The binder covers a largely nonpolar surface on a universal stress protein from Cytophagales, formed by two helical stretches, a strand and the neighbouring loops. The binder itself is a 63-residue minibinder with three helices. All structures and outcomes here are computed, so every change in binding is a prediction and none is a measurement.

Target sequence, possibly one domain of the protein: MNTHKTILVPTDFCVPSLNILRLALEEITEPRVNVVLLHCHTLDDSITERLFYSPARIIQDLMTDDFDEALSILRNRFENQIGELQIKLFHGHVQSVFDTLLDTLKIDAIYFSKSYRQHLSKRAFSATPYIVNGVIPYYELDLARRETSFERIKLENLFLN

Starting binder: MTEKHRKVYRALYEEALKSDDPEIAFGHVHDFLDLLYGLGVISKEEFKRLMREAEEETKRAAQ

Backbone model:
């Protein structure tokens, strides 16, 4: 049914990480894409906590008002280019698990930035090793060079942190 | 659950059975089960059953 390309963009749930998605949407030539925002999150070893596993609750706990507002602004700005947008978690430390996640989600391309300094709490880890060792085409974006705003002063202020 | 999912699950599980550190290795099995449940590939009931089964095997391997 949905034939649009699906792109994956990592996020640390901090507003500046949404600049990766913004730049990807500005570079993409497709008129419309689906978006998966991926956060890599280590779970506790407790079997009791794993039996109550809820990705929606984890995402809710990580979400801030600032991130939610910035994401809403971005979705409004690119409403004609963004089809579905989903937030997904990766918990494993095994390449084949990462590859299986992306295959199940039907990811066609990955956009990420090595120059973005992620805020990684104890439970968060970088997706970069899995991206570069994986099988999905990936494109590295340079956020430091591409911080240009063309009349989006409010959006620029939200993403400058 | 597709055959790709079953193949990955079986490989993780068999590696964990052979591991010198079963708690870490079965941790990878648990992580994959979380992924399958979160993506809707397995039901809540199947998730709980497989999670308990893997935990019991972890305890057995640690003895």
């Amino acid at each position: 049914m949905n034939t649009h390309k699906t792109i994956l963009v990592p996020t640390d749930f901090c507003v500046p990480s949404l600049n990766i998605l913004r730049l990807a949407l500005e570079e993409i030539t497709e008129p419309r894409v689906n978006v998966v925002l991926l956060h890599c999150h280590t779970l506790d070893d407790s079997i009791t906590e794993r039996l109550f596993y809820s990705p929606a609750r984890i995402i809710q706990d990580l979400m801030t008002d600032d991130f939610d507002e910035a994401l809403s602004i971005l979705r409004n700005r690119f409403e004609n280019q963004i089809g579905e947008l989903q937030i997904k978690l990766f918990h494993g430390h095994v390449q084949s698990v990462f590859d299986t996640l992306l295959d199940t989600l039907k990811i066609d391309a990955i956009y990420f930035s090595k120059s973005y300094r992620q805020h990684l709490s104890k439970r968060a880890f970088s997706a970069t090793p899995y991206i570069v060792n994986g099988v999905i085409p990936y494109y590295e974006l340079d956020l430091a060079r591409r911080e240009t705003s063309f009349e989006r002063i409010k959006l620029e202020n939200l993403f400058l942190n | 659950m597709t055959e790709k999912h079953r193949k990955v699950y079986r490989a993780l599980y068999e590696e964990a059975l052979k591991s010198d550190d079963p708690e870490i290795a079965f941790g990878h099995v648990h992580d994959f089960l979380d992924l399958l449940y979160g993506l809707g590939v397995i039901s809540k009931e199947e998730f709980k059953r497989l999670m308990r089964e893997a935990e019991e095997e972890t305890k057995r391997a640690a003895q």

At the start, the binder's first helix lies along the target's V94, D103 and T104. Its second helix runs across the middle of the site, reaching target R50 and Y53 on one side and V97, L101 and L105 on the other. Its third helix covers target I47, R50, L51 and Y53. Each trial makes substitutions in the binder and is compared with the best design so far.

Trial 1 is V to L at position 41, in a binder loop where the valine only grazes target T104. Its effect on binding to the target is a probable wash, by prediction. Leucine is longer but also just brushes T104, so the extra carbon seems to find little to cover. Valine stays.

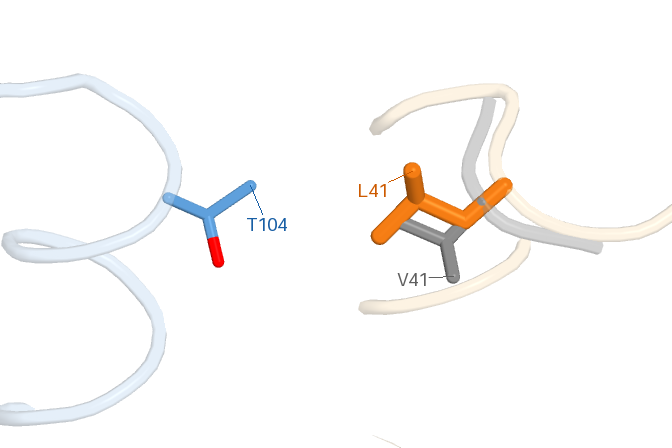
V to L at position 41 beside target T104, with the old side chain gray, the new one orange and target residues blue. Each close-up shows one of several predicted models, with close polar atoms joined by dashes; a bond that most other predictions lack is treated as absent in the text.

Trial 2 is E to D at position 55, in the third helix, where the glutamate rests against target I47. Introduced into the binder, it gives a predicted affinity that is improved. Aspartate keeps both the negative charge and the contact with I47. The shorter side chain may fit more neatly, though the contacts do not explain the gain. D55 is carried forward.

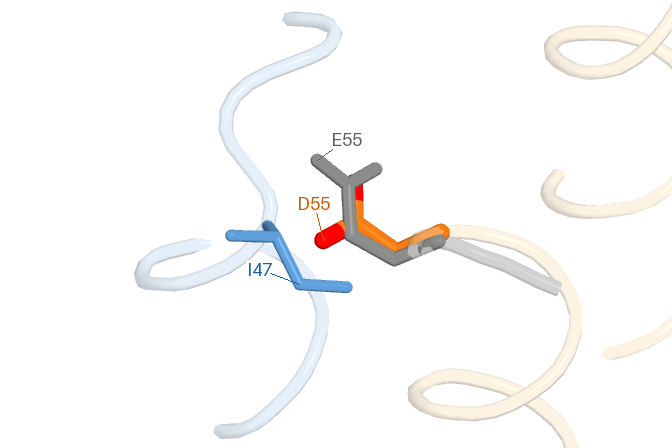
E to D at position 55, with target I47.

Trial 3 is D to A at position 34, in the second helix. The aspartate lies against target L43 and Y53 and forms a salt bridge with target R50. There is reason to expect that this substitution makes binding stronger. Alanine keeps the contact with Y53 and gives up L43 and the salt bridge. Elsewhere, the backbone of binder G27 gains a hydrogen bond to R50, binder L12 reaches target V97, binder L35 trades target V97 and L101 for F90, and binder F47 leaves R50. Burying a carboxylate among nonpolar groups may have cost more than the salt bridge repaid. A34 is carried forward.

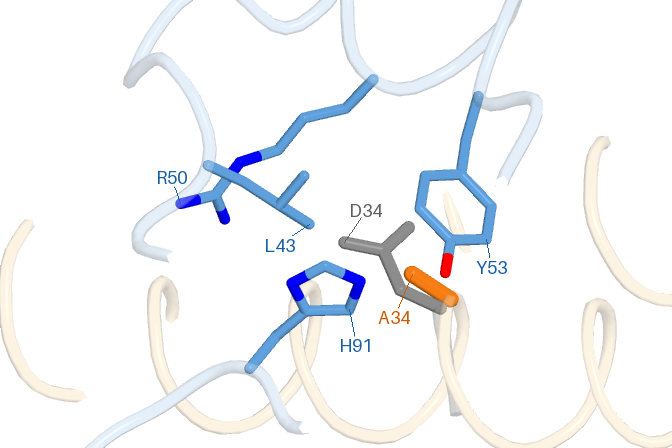
D to A at position 34, with target L43, R50, Y53 and H91.

Trial 4 combines V to I at position 8 with F to I at position 47. The valine, in the first helix, skims target S96, V97 and T100, while the phenylalanine, in the third, sits against target L51 and Y53. The prediction for the pair is a probable impairment. Binder I8 settles against T100, and binder I47 keeps only Y53. Among other shifts, binder K48 also leaves L51, and the G27 hydrogen bond goes. Poorer coverage of L51 could contribute, but this trial cannot separate the substitutions. Both are dropped.

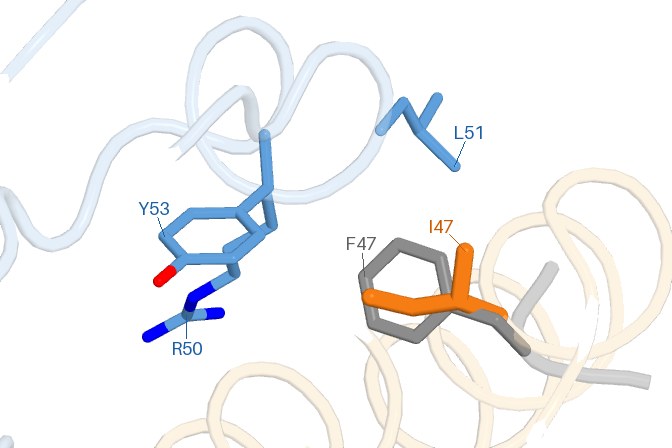
F to I at position 47, with target R50, L51 and Y53.

Trial 5 pairs G to E at position 27 with M to W at position 51. The glycine, in the second helix, hydrogen-bonds to target R50 through its backbone, and the methionine, in the third, covers target I47, R50 and L51. Together they give a modelled affinity that is compromised. Tryptophan touches the same residues, but the glutamate loses the hydrogen bond and sits near the like charge of target D45. Binder H30 also leaves R50, and binder D55 leaves I47. Charge repulsion, the bulky ring or both may be responsible, and neither substitution is kept.

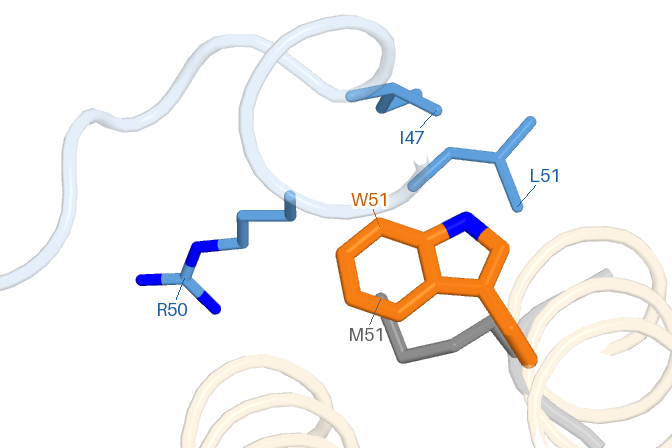
M to W at position 51, with target I47, R50 and L51.

Trial 6 is L to F at position 12, where the first-helix leucine nestles against target V94 and V97. There is reason to expect that it makes binding much weaker. Phenylalanine still meets both valines, but binder G27 loses its hydrogen bond and binder F47 loses target L51, while binder L35 regains target L101. These distant changes suggest that the ring is too large and shifts the whole binder. Leucine stays.

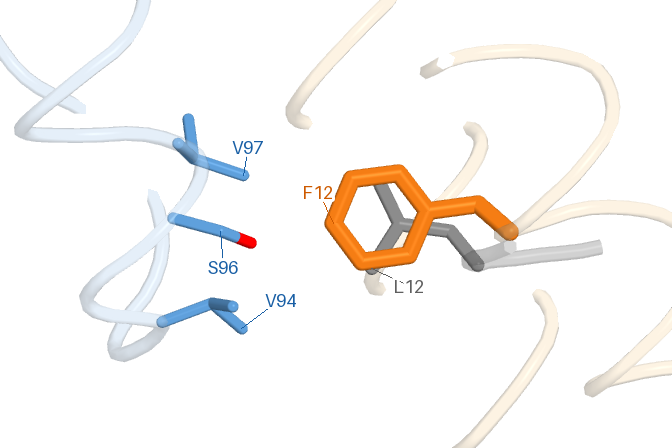
L to F at position 12, with target V94, S96 and V97.

Trial 7 makes two substitutions in the second helix, H to N at position 28 and L to V at position 35. The histidine touches target V94, and the leucine touches target F90 and H91. The computed result is a probable improvement. Asparagine stays on V94, while valine meets target H91, V97 and L101. Binder A34 now reaches H91, Y37 reaches target P55, and the G38 backbone hydrogen-bonds to target K88. Binder G27 and D31 lose their polar links to target R50, and binder L12 leaves V97. Smaller side chains may let the helix seat better, though neither can be credited alone. Both are carried forward.

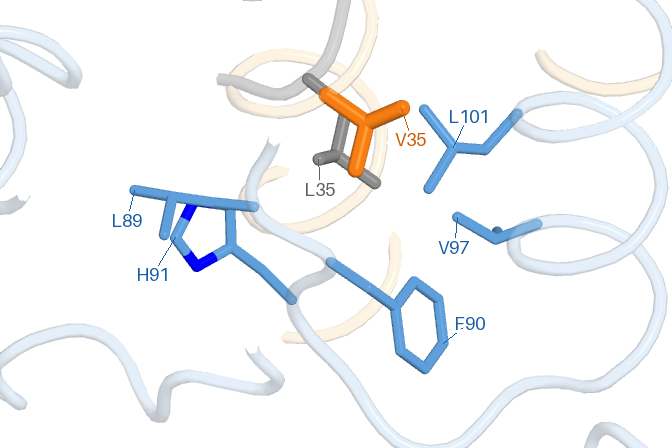
L to V at position 35, with target L89, F90, H91, V97 and L101.

Trial 8 is R to P at position 52, where the third-helix arginine leans on target L51. With it, the predicted affinity is compromised. Proline makes no lasting contact, binder K48 also leaves L51, and binder A34 leaves target H91. Proline lacks the backbone NH that a helix uses for hydrogen bonding, so it probably distorts this one. Arginine stays.

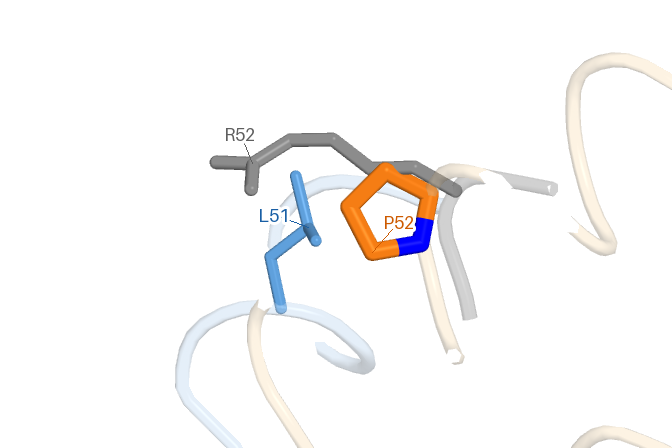
R to P at position 52, with target L51.

Trial 9 is L to R at position 39, in the second helix, where the leucine fits among target L101, T104 and L105. Binding is expected to be much weaker. The variant cannot be placed reliably on the target, so its contacts are unknown. The likely cause is a charge forced into a mostly nonpolar patch that offers little to replace its surrounding water. Leucine stays.

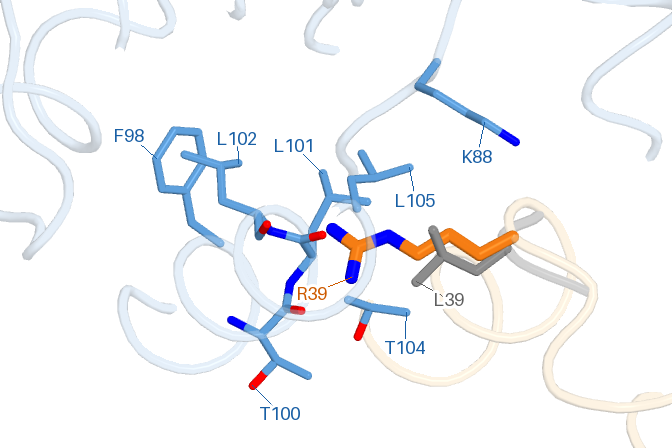
L to R at position 39, laid onto the earlier design's pose, with target residues including L101, T104 and L105.

Trial 10 is F to Y at position 47, where the phenylalanine now touches only target Y53. The prediction is a probable wash. Tyrosine keeps Y53, lies against target R50 and hydrogen-bonds to its backbone, and binder D31 regains its salt bridge to R50. However, binder H30 loses its hydrogen bond to R50, A34 leaves target H91, and R52 leaves target L51. Gains and losses may cancel. Phenylalanine stays.

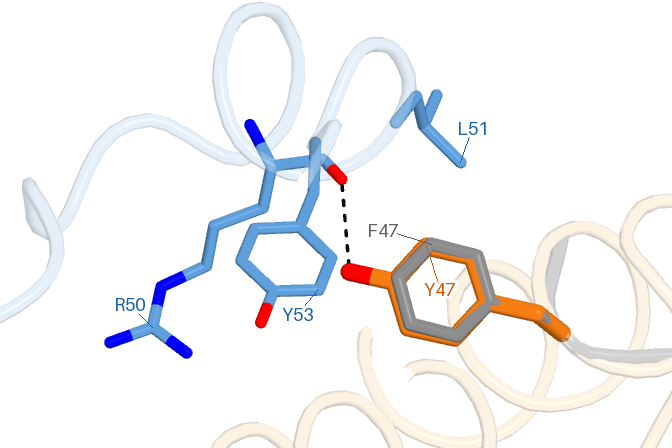
F to Y at position 47, with target R50, L51 and Y53.

Trial 11 is V to I at position 8 alone, where the valine lightly brushes target S96 and T100. Introduced into the binder, it gives a computed affinity that is conserved. Isoleucine makes the same faint contacts, and valine stays. This points toward isoleucine at position 47 as the trouble in trial 4, although the design has changed since then.

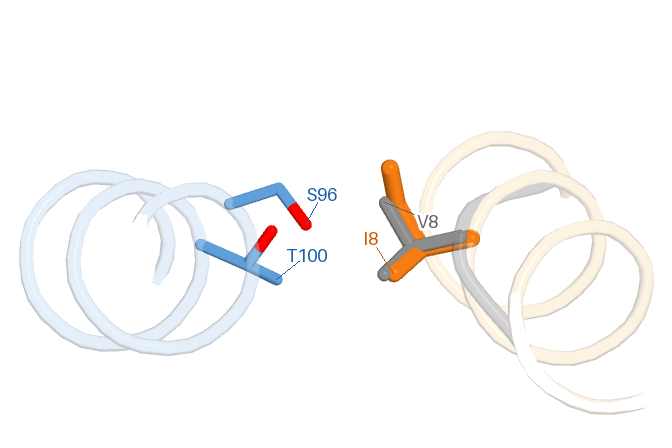
V to I at position 8, with target S96 and T100.

Trial 12 is L to Y at position 12, where the leucine rests on target V94. There is reason to expect that it makes binding much weaker. Tyrosine leaves V94 for target V97, hydrogen-bonding to its backbone and to target S96, and binder H5 settles against target T104. As with phenylalanine, an aromatic ring seems too bulky here, even with new hydrogen bonds. Leucine stays.

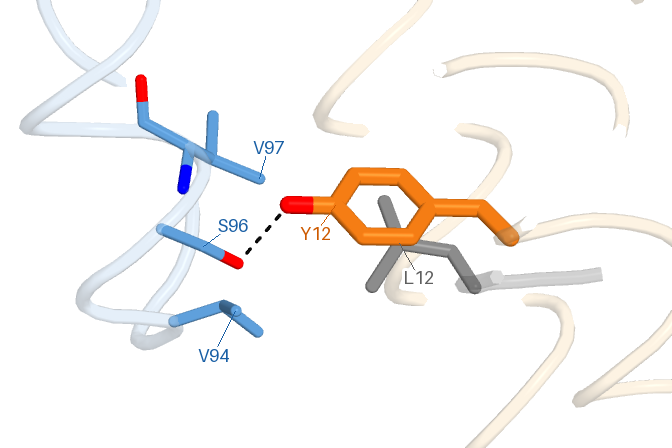
L to Y at position 12, with target V94, S96 and V97.

Trial 13 is K to R at position 4, where the first-helix lysine forms a salt bridge with target D103. The modelled effect is a probable wash. Arginine keeps the bridge and also lies against D103, so either positive side chain appears to serve. Lysine stays.

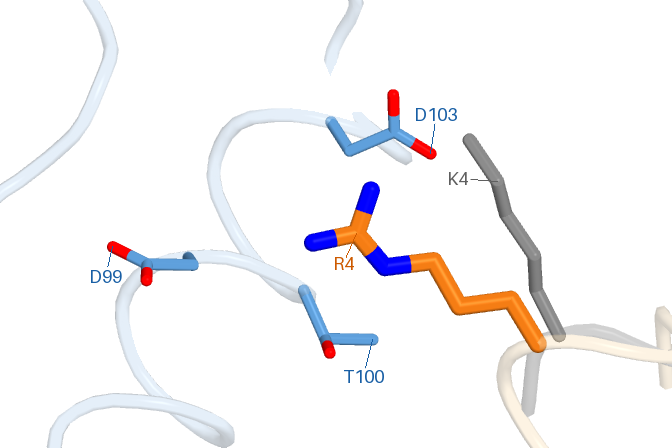
K to R at position 4, with target D99, T100 and D103.

Trial 14 is D to A at position 31, where the second-helix aspartate touches target H91 and G92. The predicted affinity is conserved. Alanine retains H91 and loses G92. With its salt bridge to target R50 already gone, the carboxylate apparently contributes little. Aspartate stays.

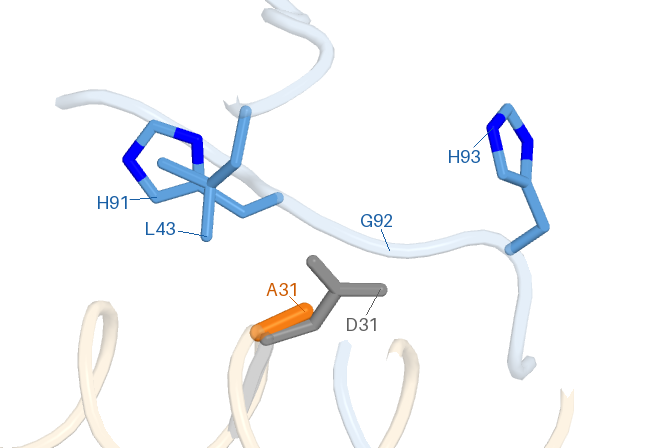
D to A at position 31, with target L43, H91, G92 and H93.

Trial 15 is F to L at position 47, again replacing the ring that meets target Y53. Binding is expected to be neither stronger nor weaker. Leucine holds on to Y53, though binder A34 leaves target H91. A ring therefore seems optional, and isoleucine may differ because branching next to the backbone suits a helix less well. Phenylalanine stays.

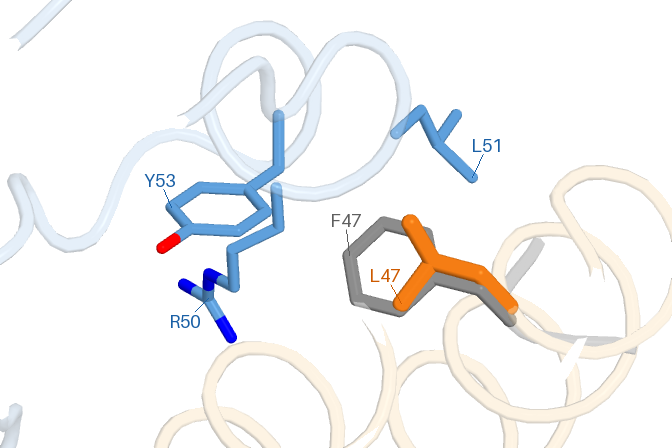
F to L at position 47, with target R50, L51 and Y53.

Trial 16 is R to Q at position 52, where the arginine lies on target L51. The prediction is a probable wash. Glutamine only grazes L51, which suggests that the arginine's charge and contact matter little and that proline's cost came from the backbone. Arginine stays.

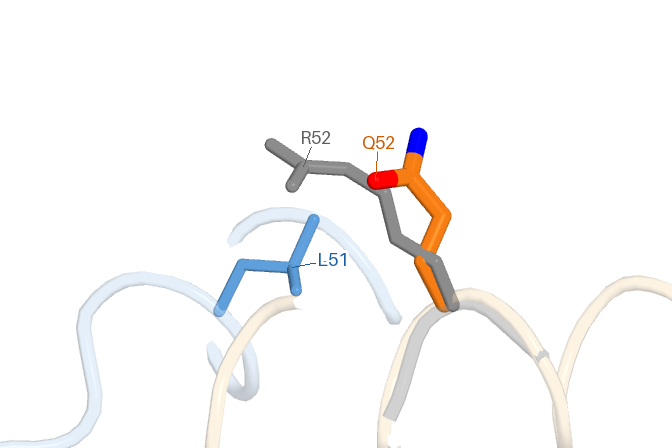
R to Q at position 52, with target L51.

Trial 17 is K to F at position 48, where the third-helix lysine also touches target L51. The resulting affinity is predicted to be conserved. Phenylalanine takes over the contact, while binder R52 leaves L51 and binder A34 leaves target H91. The ring may simply displace packing that was already there. Lysine stays.

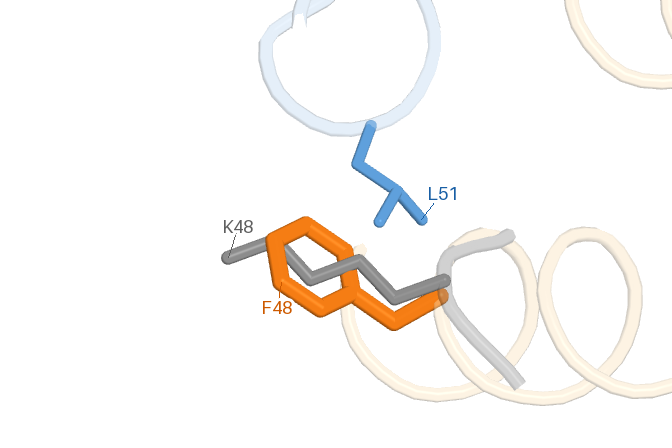
K to F at position 48, with target L51.

Trial 18 combines D to A at position 31 with L to K at position 39. The aspartate touches target H91 and G92, and the leucine touches target L101, T104 and L105. There is reason to expect that the pair makes binding much weaker. No dependable bound arrangement emerges. Since the alanine alone was neutral, lysine is the likely cause, echoing arginine in the same nonpolar patch. Both are dropped.

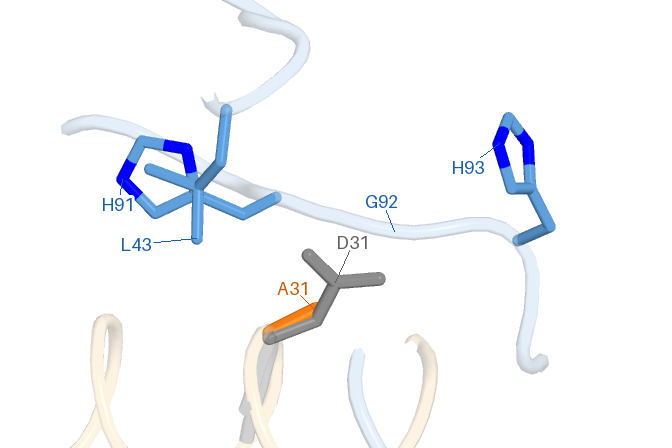
D to A at position 31, laid onto the earlier design's pose, with target L43, H91, G92 and H93.

Trial 19 is K to V at position 44, where the third-helix lysine just reaches target Y53. The computed effect is a probable wash. Valine makes no consistent contact with the target, and so marginal a position probably has little to lose. Lysine stays.

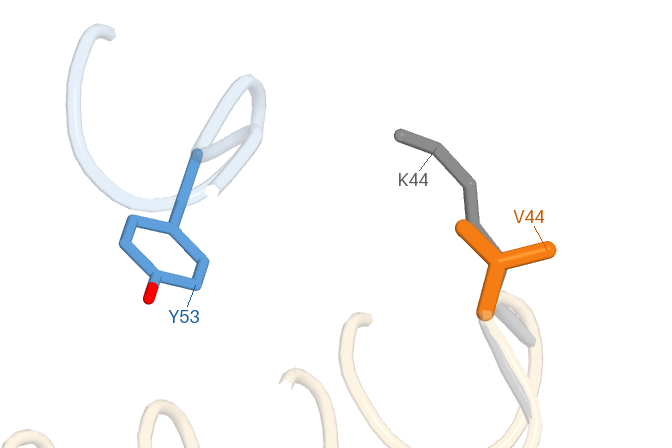
K to V at position 44, with target Y53.

The best design overall comes from trial 7. It carries E to D at position 55, D to A at position 34, H to N at position 28 and L to V at position 35. It is predicted to bind far better than the starting design, and its interface is modelled with confidence.

Final binder: MTEKHRKVYRALYEEALKSDDPEIAFGNVHDFLAVLYGLGVISKEEFKRLMREADEETKRAAQ

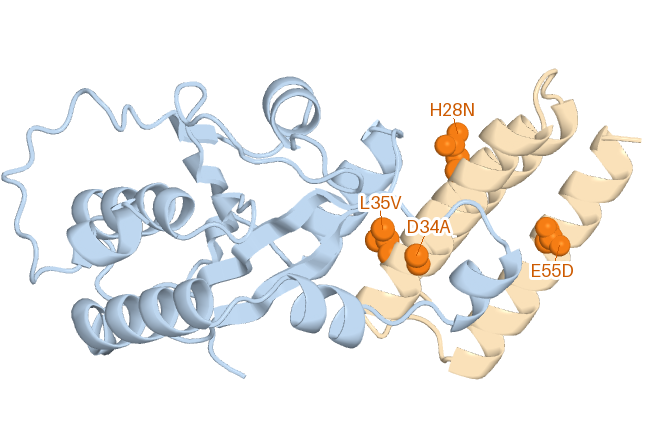
The final complex, with the target pale blue, the binder pale orange and the side chains that differ from the start as orange spheres.

The predictions favor a binder that meets this target with compact, mostly nonpolar side chains. The most sensitive positions tested are binder 39, which calls for leucine against target L101, T104 and L105, and binder 12, which calls for leucine against target V94. Along the second helix, they favor alanine at 34 by target Y53 and H91, and asparagine at 28 together with valine at 35 by target V94, V97 and L101. In the third helix, aspartate is preferred to glutamate at 55 beside target I47, while phenylalanine, tyrosine or leucine at 47 can cover target Y53. Lysine or arginine at 4 pairs with target D103, and positions 8, 31, 41, 44 and 48 tolerate the substitutions tried singly.

The predictions argue against positive charge at binder position 39, aromatic rings at 12 and proline at 52. Evidence against isoleucine at 47, glutamate at 27 and tryptophan at 51 is less certain, since each appears only in a pair. On this surface, a close fit appears to count for more than added bulk or an extra polar bond.